# Shaping a minibinder against a maleylpyruvate isomerase domain protein

A surface that mixes oily side chains with charged groups and exposed backbone poses a chemical problem: a binder has to cover the greasy patches without leaving polar groups cut off from both water and hydrogen-bond partners. Here that surface belongs to a mycothiol-dependent maleylpyruvate isomerase metal-binding domain-containing protein, and the binder is a 63-residue miniprotein. Every structure and binding outcome below is a computational prediction, with nothing measured.

Target sequence: MTLDLTPAAQEMGRVALAITDDQLTGPTPCPGYDVGGLLAHVLGLAVAFRDAGRKKLGATTDTAPEPGAAELPPGWRDEVGPRLDALADAWRPPEAWEGMTQAGGVTLPGEVAGQVALNEIVIHGWDLARATGQAFSADEASAQASYEFCAATTDDERDGSLFGPVVPVPPDAPLLDRAIGMAGRNPHWTP

Starting binder: MKNKFLLDFFFILSAAKLKKITKKKGIPLIISKSLSEKQRREYKELFRKFGVPFVDAEELEKR

In the starting model, the binder's first helix lies against target residues including Val112, Val116, Phe149 and Leu162. A short binder strand pairs with the target backbone at Thr107, and a second helix reaches target Val106 and Glu157. Each step makes substitutions in the baseline, the best binder so far.

Step 1. The substitutions are F5L+I30H+K49L. Binder Phe5 rests on the target loop from Ala64 to Pro67, Ile30 pairs with target Thr107, and Lys49 forms a salt bridge with target Asp159. Benchmarked against the baseline, the variant ranks lower for predicted binding and is dropped. His30 keeps the backbone pairing, but Leu5 has no lasting contact and Leu49 cannot form the salt bridge. Either loss could contribute, though the three effects cannot be separated.

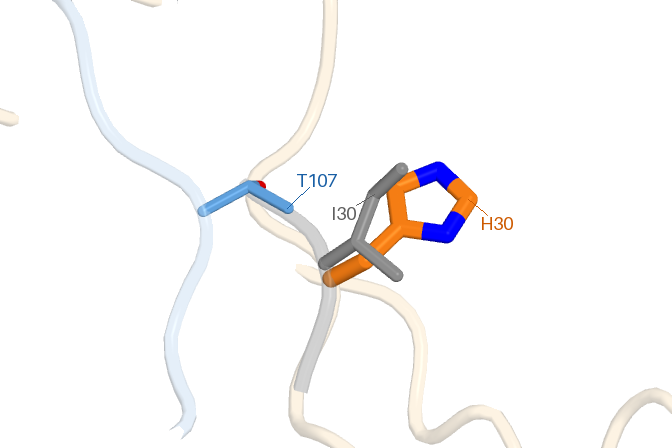
I30H beside target Thr107, with the old side chain in gray, the new one in orange and the target in blue. Only one of the repeated predictions is pictured each time, with dashes for its possible hydrogen bonds; the description keeps to bonds found in a majority of the models.

Step 2. L7F+K17I changes the first helix, where Leu7 touches target Leu162 and Lys17 hydrogen-bonds to target Gln115. When you put these into the binder, predicted affinity roughly holds, and the baseline stays. The binder shifts, with Phe7 meeting target Gly160 and Ile17 lying against target Val112, Phe149 and Ala152. The added nonpolar contact may offset the lost hydrogen bond.

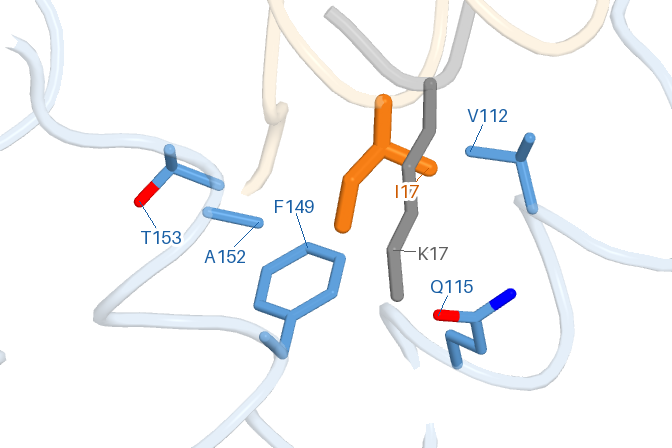
K17I among target Val112, Gln115, Phe149, Ala152 and Thr153.

Step 3. F9I+L13W replaces Phe9, which touches target Pro65 and Gly104, and Leu13, which sits against target Phe149, Leu162 and Phe163. Bottom line: predicted binding is essentially unaffected, and neither substitution is kept. Ile9 only grazes target Glu120 and His124, while Trp13 reaches target Phe149, Cys150 and Ala183. The large ring seems to exchange one set of contacts for another.

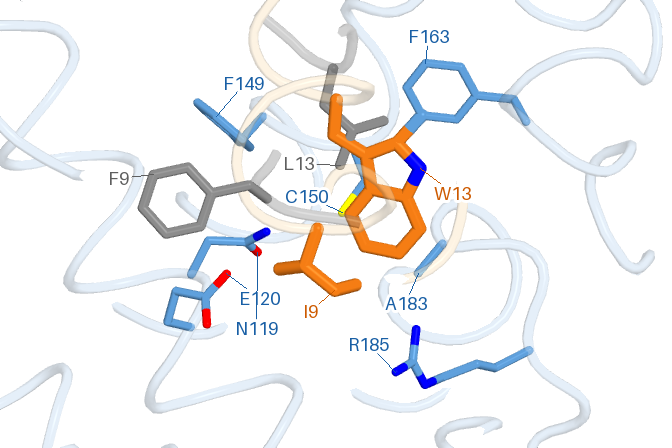
L13W and F9I near target Glu120, Phe149, Cys150, Phe163 and Ala183.

Step 4. F9P+F10T+F11I replaces three consecutive aromatic residues. Phe9 touches target Pro65 and Gly104; Phe10, target Val116, Glu120 and Phe163; and Phe11, target Ala103, Val106 and Leu108. Against the baseline, this variant ranks lower for computed binding and is discarded. Thr10 still reaches target Val116 and Glu120, but Pro9 and Ile11 make no consistent contact. Lost hydrophobic cover is a plausible cause, and proline may also disturb the helix.

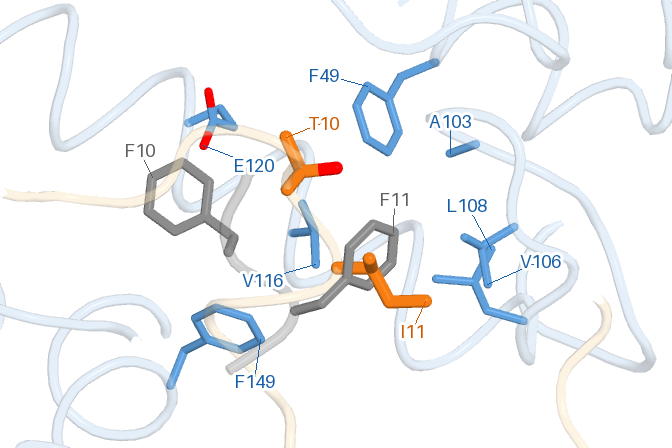
F10T and F11I with target Ala103, Val106, Leu108, Val116 and Glu120.

Step 5. A16P+K49R alters Ala16, which just brushes target Ala152, and Lys49, the salt-bridge partner of target Asp159. With this pair in the binder, predicted affinity rises, and the variant becomes the baseline. In a shifted pose, Pro16 rests on target Ala152 and Thr153, and Arg49 hydrogen-bonds to the backbone of target Glu157. Proline's compact ring may fill space that alanine leaves open, but the arginine or the repositioning could matter as much.

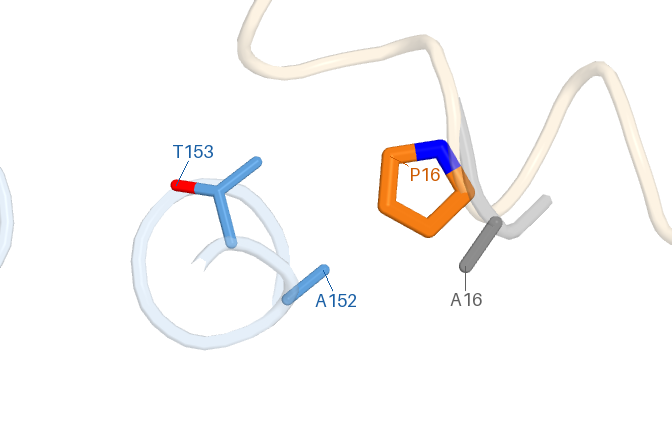
A16P beside target Ala152 and Thr153.

Step 6. In L6V+P16I, the outgoing Leu6 touches target Tyr33 and His41, and Pro16 touches target Ala152 and Thr153. The bottom line is poorer predicted binding, so the baseline stands. Val6 contacts target Cys30, Pro31 and Tyr33, while Ile16 keeps proline's partners and adds target Phe163. These contacts do not readily explain the decline. Both new side chains branch close to the backbone, which might suit this helix poorly.

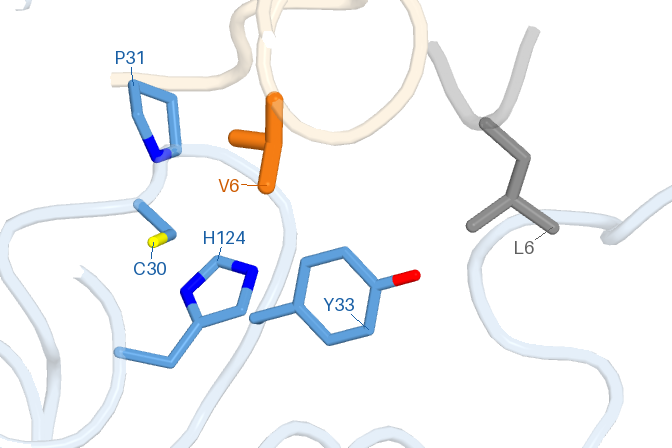
L6V near target Cys30, Pro31, Tyr33 and His124, with the old binder laid onto the new pose.

Step 7. L7V+I30Y changes Leu7, now only skimming target Ala64, and Ile30, which both pairs with and leans on target Thr107. Compared with the baseline, the variant ranks lower for modelled binding and is set aside. Val7 has no stable contact, and Tyr30 retains the backbone hydrogen bond but loses the packing. A looser fit along the strand is one possible cause, and valine's weak preference for helices is another.

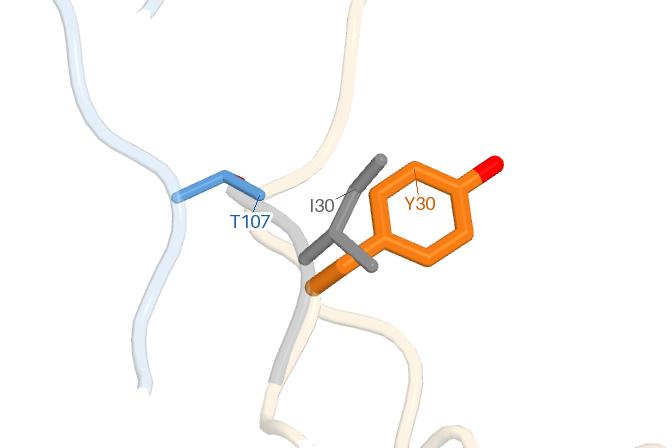
I30Y next to target Thr107.

Step 8. S14A+S34N replaces two binder serines: Ser14 lies against target Phe149, and Ser34 hydrogen-bonds to target Asp62. When you make both substitutions, expected affinity rises, and both enter the baseline. Ala14 still touches target Phe149, and Asn34 adds packing against target Asp62 while preserving the hydrogen bond. Alanine favors helices and carries no hydroxyl to bury beside an aromatic ring, while asparagine offers more reach. Either could account for the gain.

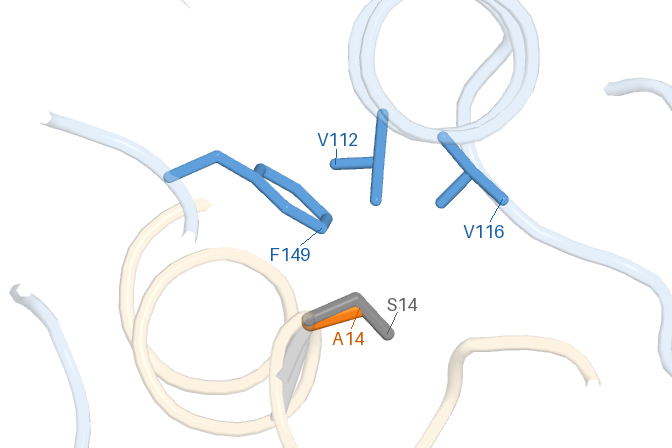
S14A with target Val112, Val116 and Phe149.

Step 9. F5P+L29A affects Phe5, resting on target Pro67, and Leu29, resting on target Val106 and Leu108. The upshot is little change in predicted binding, and the baseline is retained. Pro5 makes no persistent contact, and Ala29 only brushes target Val106 and Thr107. Meanwhile binder Phe10, Ile21 and Thr22 gain contacts. These may compensate, or the two replaced side chains may simply contribute little.

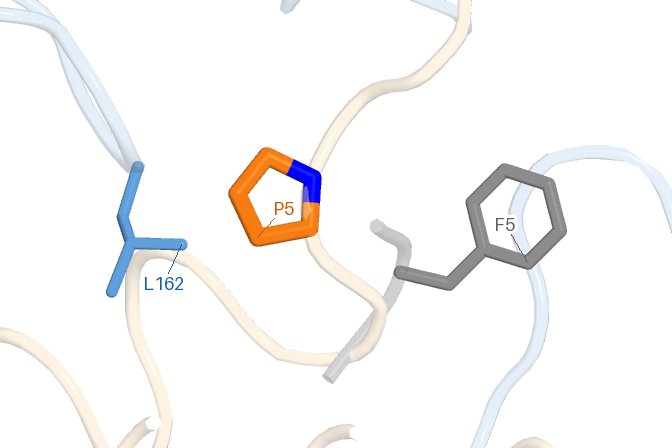
F5P near target Leu162, with the old binder superimposed on the new pose.

Step 10. F9E+K17L+L29A replaces Phe9, now against target His41; Lys17, which hydrogen-bonds to target Gln115 and touches target Phe149; and Leu29, on target Val106 and Leu108. Benchmarked against the baseline, the variant ranks higher for predicted binding, and all three substitutions are carried forward. Glu9 hydrogen-bonds to target His41 and His124, although it sits near the like-charged target Glu120. Leu17 lies against target Val112, Gln115 and Phe149, and Ala29 again makes only glancing contact. A carboxylate plausibly suits the histidines better than a phenyl ring does, and leucine suits its largely oily surroundings, but neither effect is isolated.

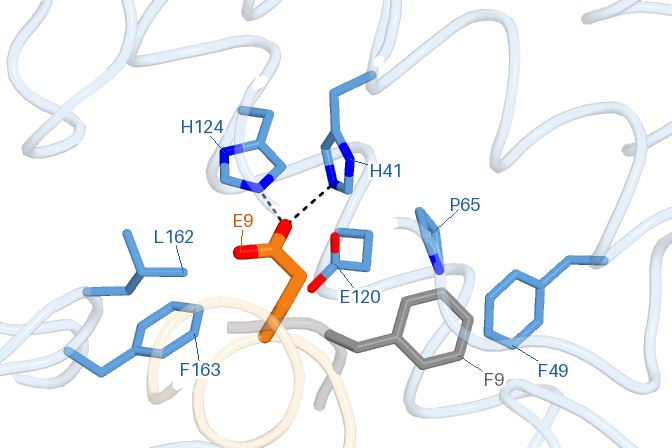
F9E among target His41, Glu120, His124 and Leu162.

Step 11. K4L+I21V changes Lys4, which has no regular target partner, and Ile21, which touches target Pro109, Glu111 and Val112. Once these are in the binder, computed affinity holds about level, leaving the baseline in place. Leu4 is likewise unengaged, and Val21 keeps the same neighbors, suggesting that isoleucine's extra carbon adds little.

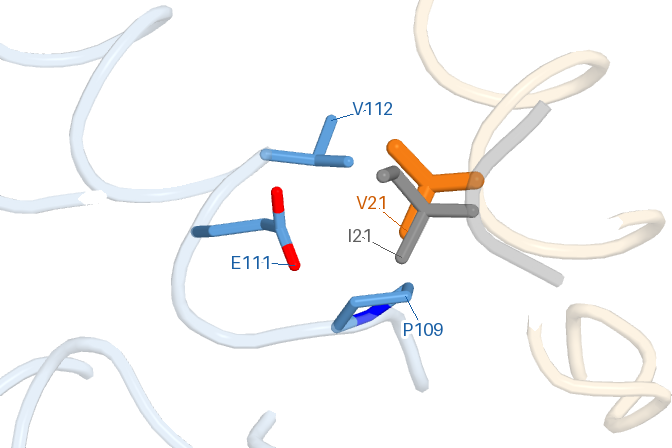
I21V against target Pro109, Glu111 and Val112.

Step 12. K4L+F10S+I21V repeats that pair and also replaces Phe10, which contacts target Phe49, Gly104, Val116 and Glu120. Bottom line: modelled binding is about the same, and nothing is adopted. Ser10 hydrogen-bonds to target Asn119. Binder Glu9 loses its bond to target His124 but gains a salt bridge with target Arg185. Comparison with step 11 suggests that the ring at position 10 is dispensable here, perhaps because polar contacts replace its packing.

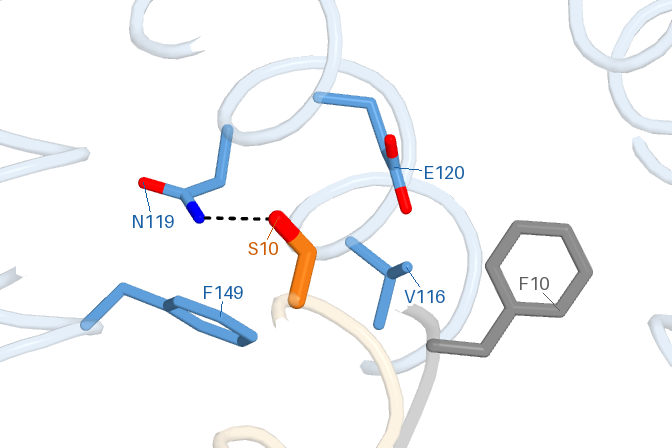
F10S with target Val116, Asn119, Glu120 and Phe149, the old binder overlaid on the new pose.

Step 13. F11D+A29S+Y43M alters three binder residues around target Val106. Phe11 rests on it, Ala29 grazes it, and Tyr43 touches it while hydrogen-bonding to the backbone of target Gly104. Set against the baseline, the variant ranks lower for predicted binding and is rejected. Asp11 has no sustained contact, Met43 keeps the packing without the hydrogen bond, and Ser29 bonds to the backbone of target Thr107. A charge probably suits this oily patch poorly, though losing the tyrosine hydroxyl may also cost something.

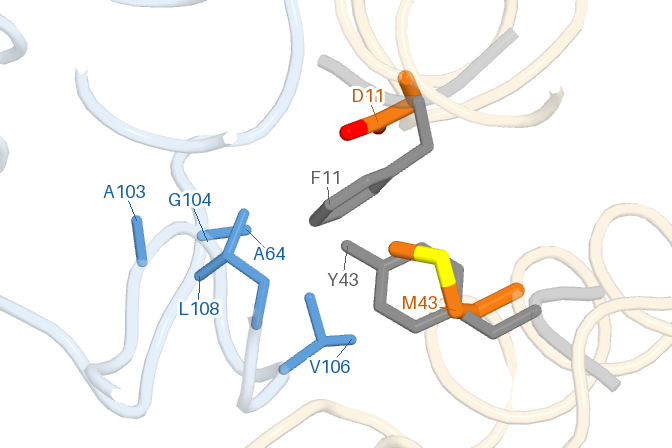
Y43M and F11D near target Ala103, Gly104, Val106 and Leu108.

Step 14. K4L+F10T+I21V revisits the unengaged Lys4, Phe10 by target Val116 and Glu120, and Ile21 by target Pro109. When you introduce these, predicted affinity is largely unchanged, and the baseline stays. Thr10 hydrogen-bonds to target Asn119 and touches target Glu120 and Phe149. As with serine, a small hydroxyl-bearing side chain appears able to stand in for the ring.

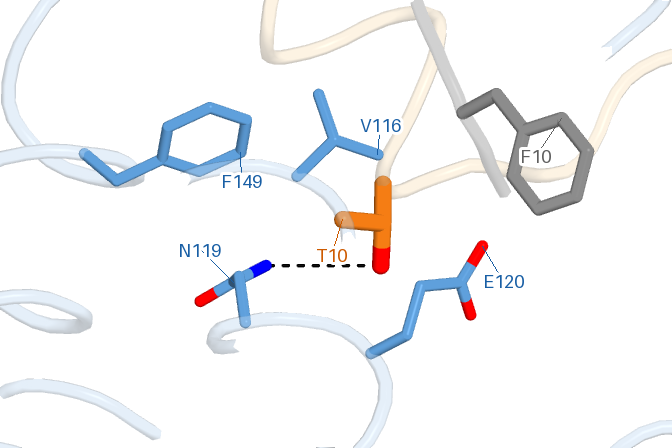
F10T with target Val116, Asn119, Glu120 and Phe149, the old binder laid onto the new pose.

Step 15. P28Q+I30F+R49Y replaces Pro28, in light contact with target Met100 and Thr107; Ile30, paired with target Thr107; and Arg49, bonded to the backbone of target Glu157. The net result is similar predicted binding, so none is kept. The pose moves, Gln28 remains peripheral, and Tyr49 trades the hydrogen bond for packing against target Glu157 and Leu162. Phe30 preserves both pairing and packing, so an aromatic ring seems tolerable there.

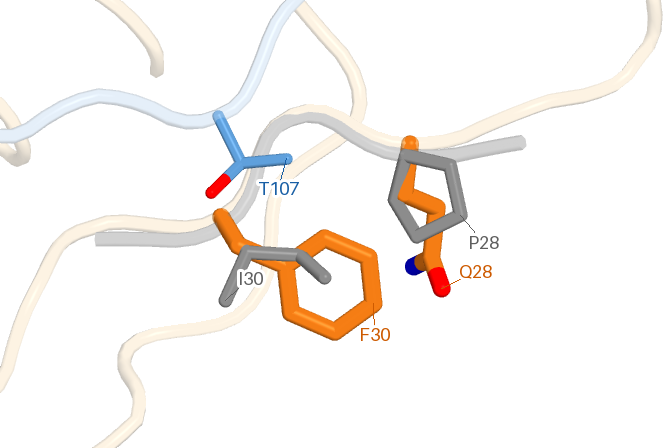
I30F and P28Q beside target Thr107.

Step 16. F11G+F50L changes Phe11, on target Val106, and Phe50, on target Thr153 and Glu157. Relative to the baseline, the variant ranks lower for computed binding and goes no further. Gly11 makes no lasting contact, Leu50 retains only target Glu157, and binder Arg49 loses its hydrogen bond. Together with steps 4 and 13, this points toward a role for Phe11, although position 50 could share the blame.

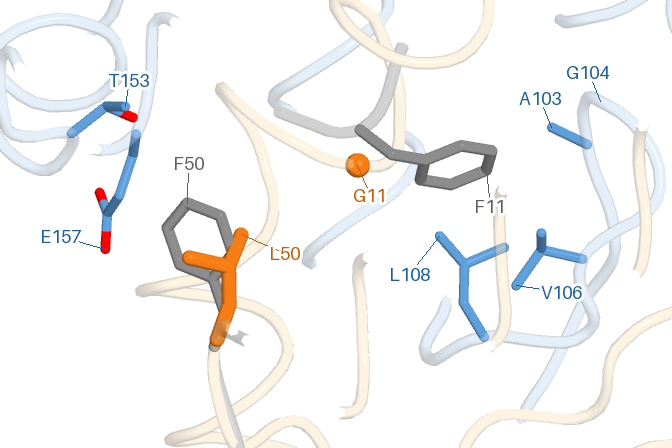
F50L and F11G with target Val106, Leu108, Thr153 and Glu157.

Step 17. F5E+L6A+F10T replaces Phe5, on target Pro67 and Leu162; Leu6, on target Ala64 and Pro65; and Phe10, on target Phe49, Gly104, Val116 and Glu120. With all three in the binder, expected affinity roughly holds, and the baseline remains. Glu5 and Ala6 merely skim the target loop, while Thr10 hydrogen-bonds to target Glu120. Bulky hydrophobic side chains apparently are not required at these positions.

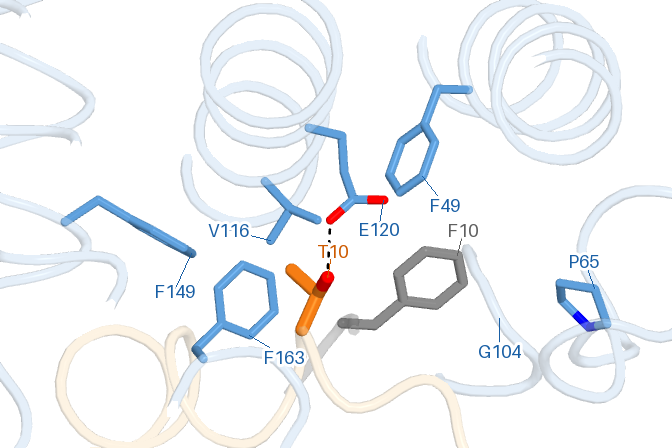
F10T among target Phe49, Gly104, Val116, Glu120 and Phe149.

Step 18. K4L+I27V changes Lys4, still without a consistent partner, and Ile27, which touches target Met100. Bottom line: predicted binding is practically unaffected, and the baseline is kept. Leu4 finds no stable contact and Val27 still reaches target Met100, which probably explains the small effect.

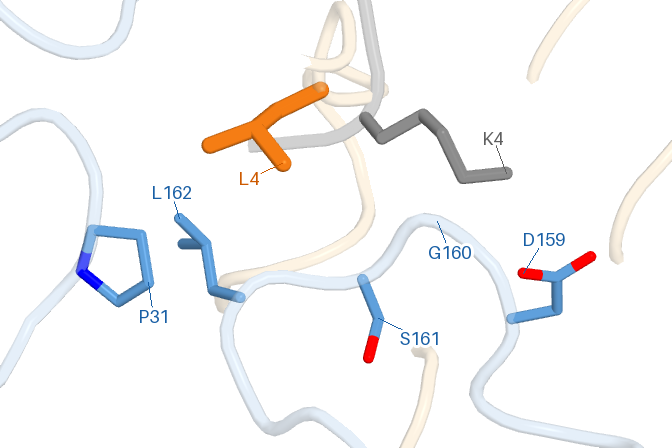
K4L with target Pro31, Asp159, Gly160, Ser161 and Leu162.

The best design overall is the one from step 10, carrying F9E+S14A+A16P+K17L+L29A+S34N+K49R. Its predicted binding ranks far above that of the starting binder, and its interface is modelled with confidence.

Final binder: MKNKFLLDEFFILAAPLLKKITKKKGIPAIISKNLSEKQRREYKELFRRFGVPFVDAEELEKR

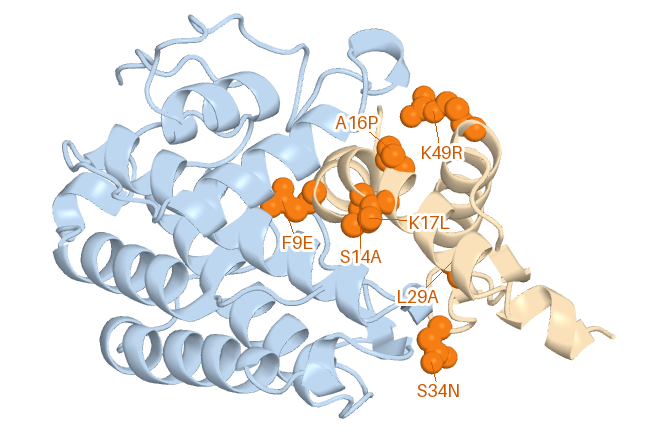
The whole final complex, with the target in pale blue, the binder in pale orange and the side chains that differ from the start as orange spheres.

The predictions favor a first helix that presents a nonpolar face to target Pro109, Val112, Phe149 and Ala152. Binder Leu13, Leu17, Leu18 and Ile21 supply the larger side chains, with compact Ala14 and Pro16 among them. Where the target turns polar, the favored design offers hydrogen-bond partners: Glu9 for target His41 and His124, Ser32 and Asn34 for target Asp62, and Arg49 for the backbone of target Glu157. The retained substitutions arrive in groups, so their individual contributions remain uncertain.

Along the target strand, the models favor backbone pairing through binder Ile30 and Ser32, with aromatic cover over target Val106 from binder Phe11, Tyr43 and Phe47. Replacing Phe11 is the clearest thing to avoid: every variant lacking it has poorer predicted binding, although it is never changed alone. The combinations containing P16I, I30H, I30Y, Y43M or F50L also call for caution. Binder positions 4, 5, 21, 27 and 29 look more forgiving, and position 10 can take either an aromatic ring or a small hydroxyl-bearing side chain with little predicted difference.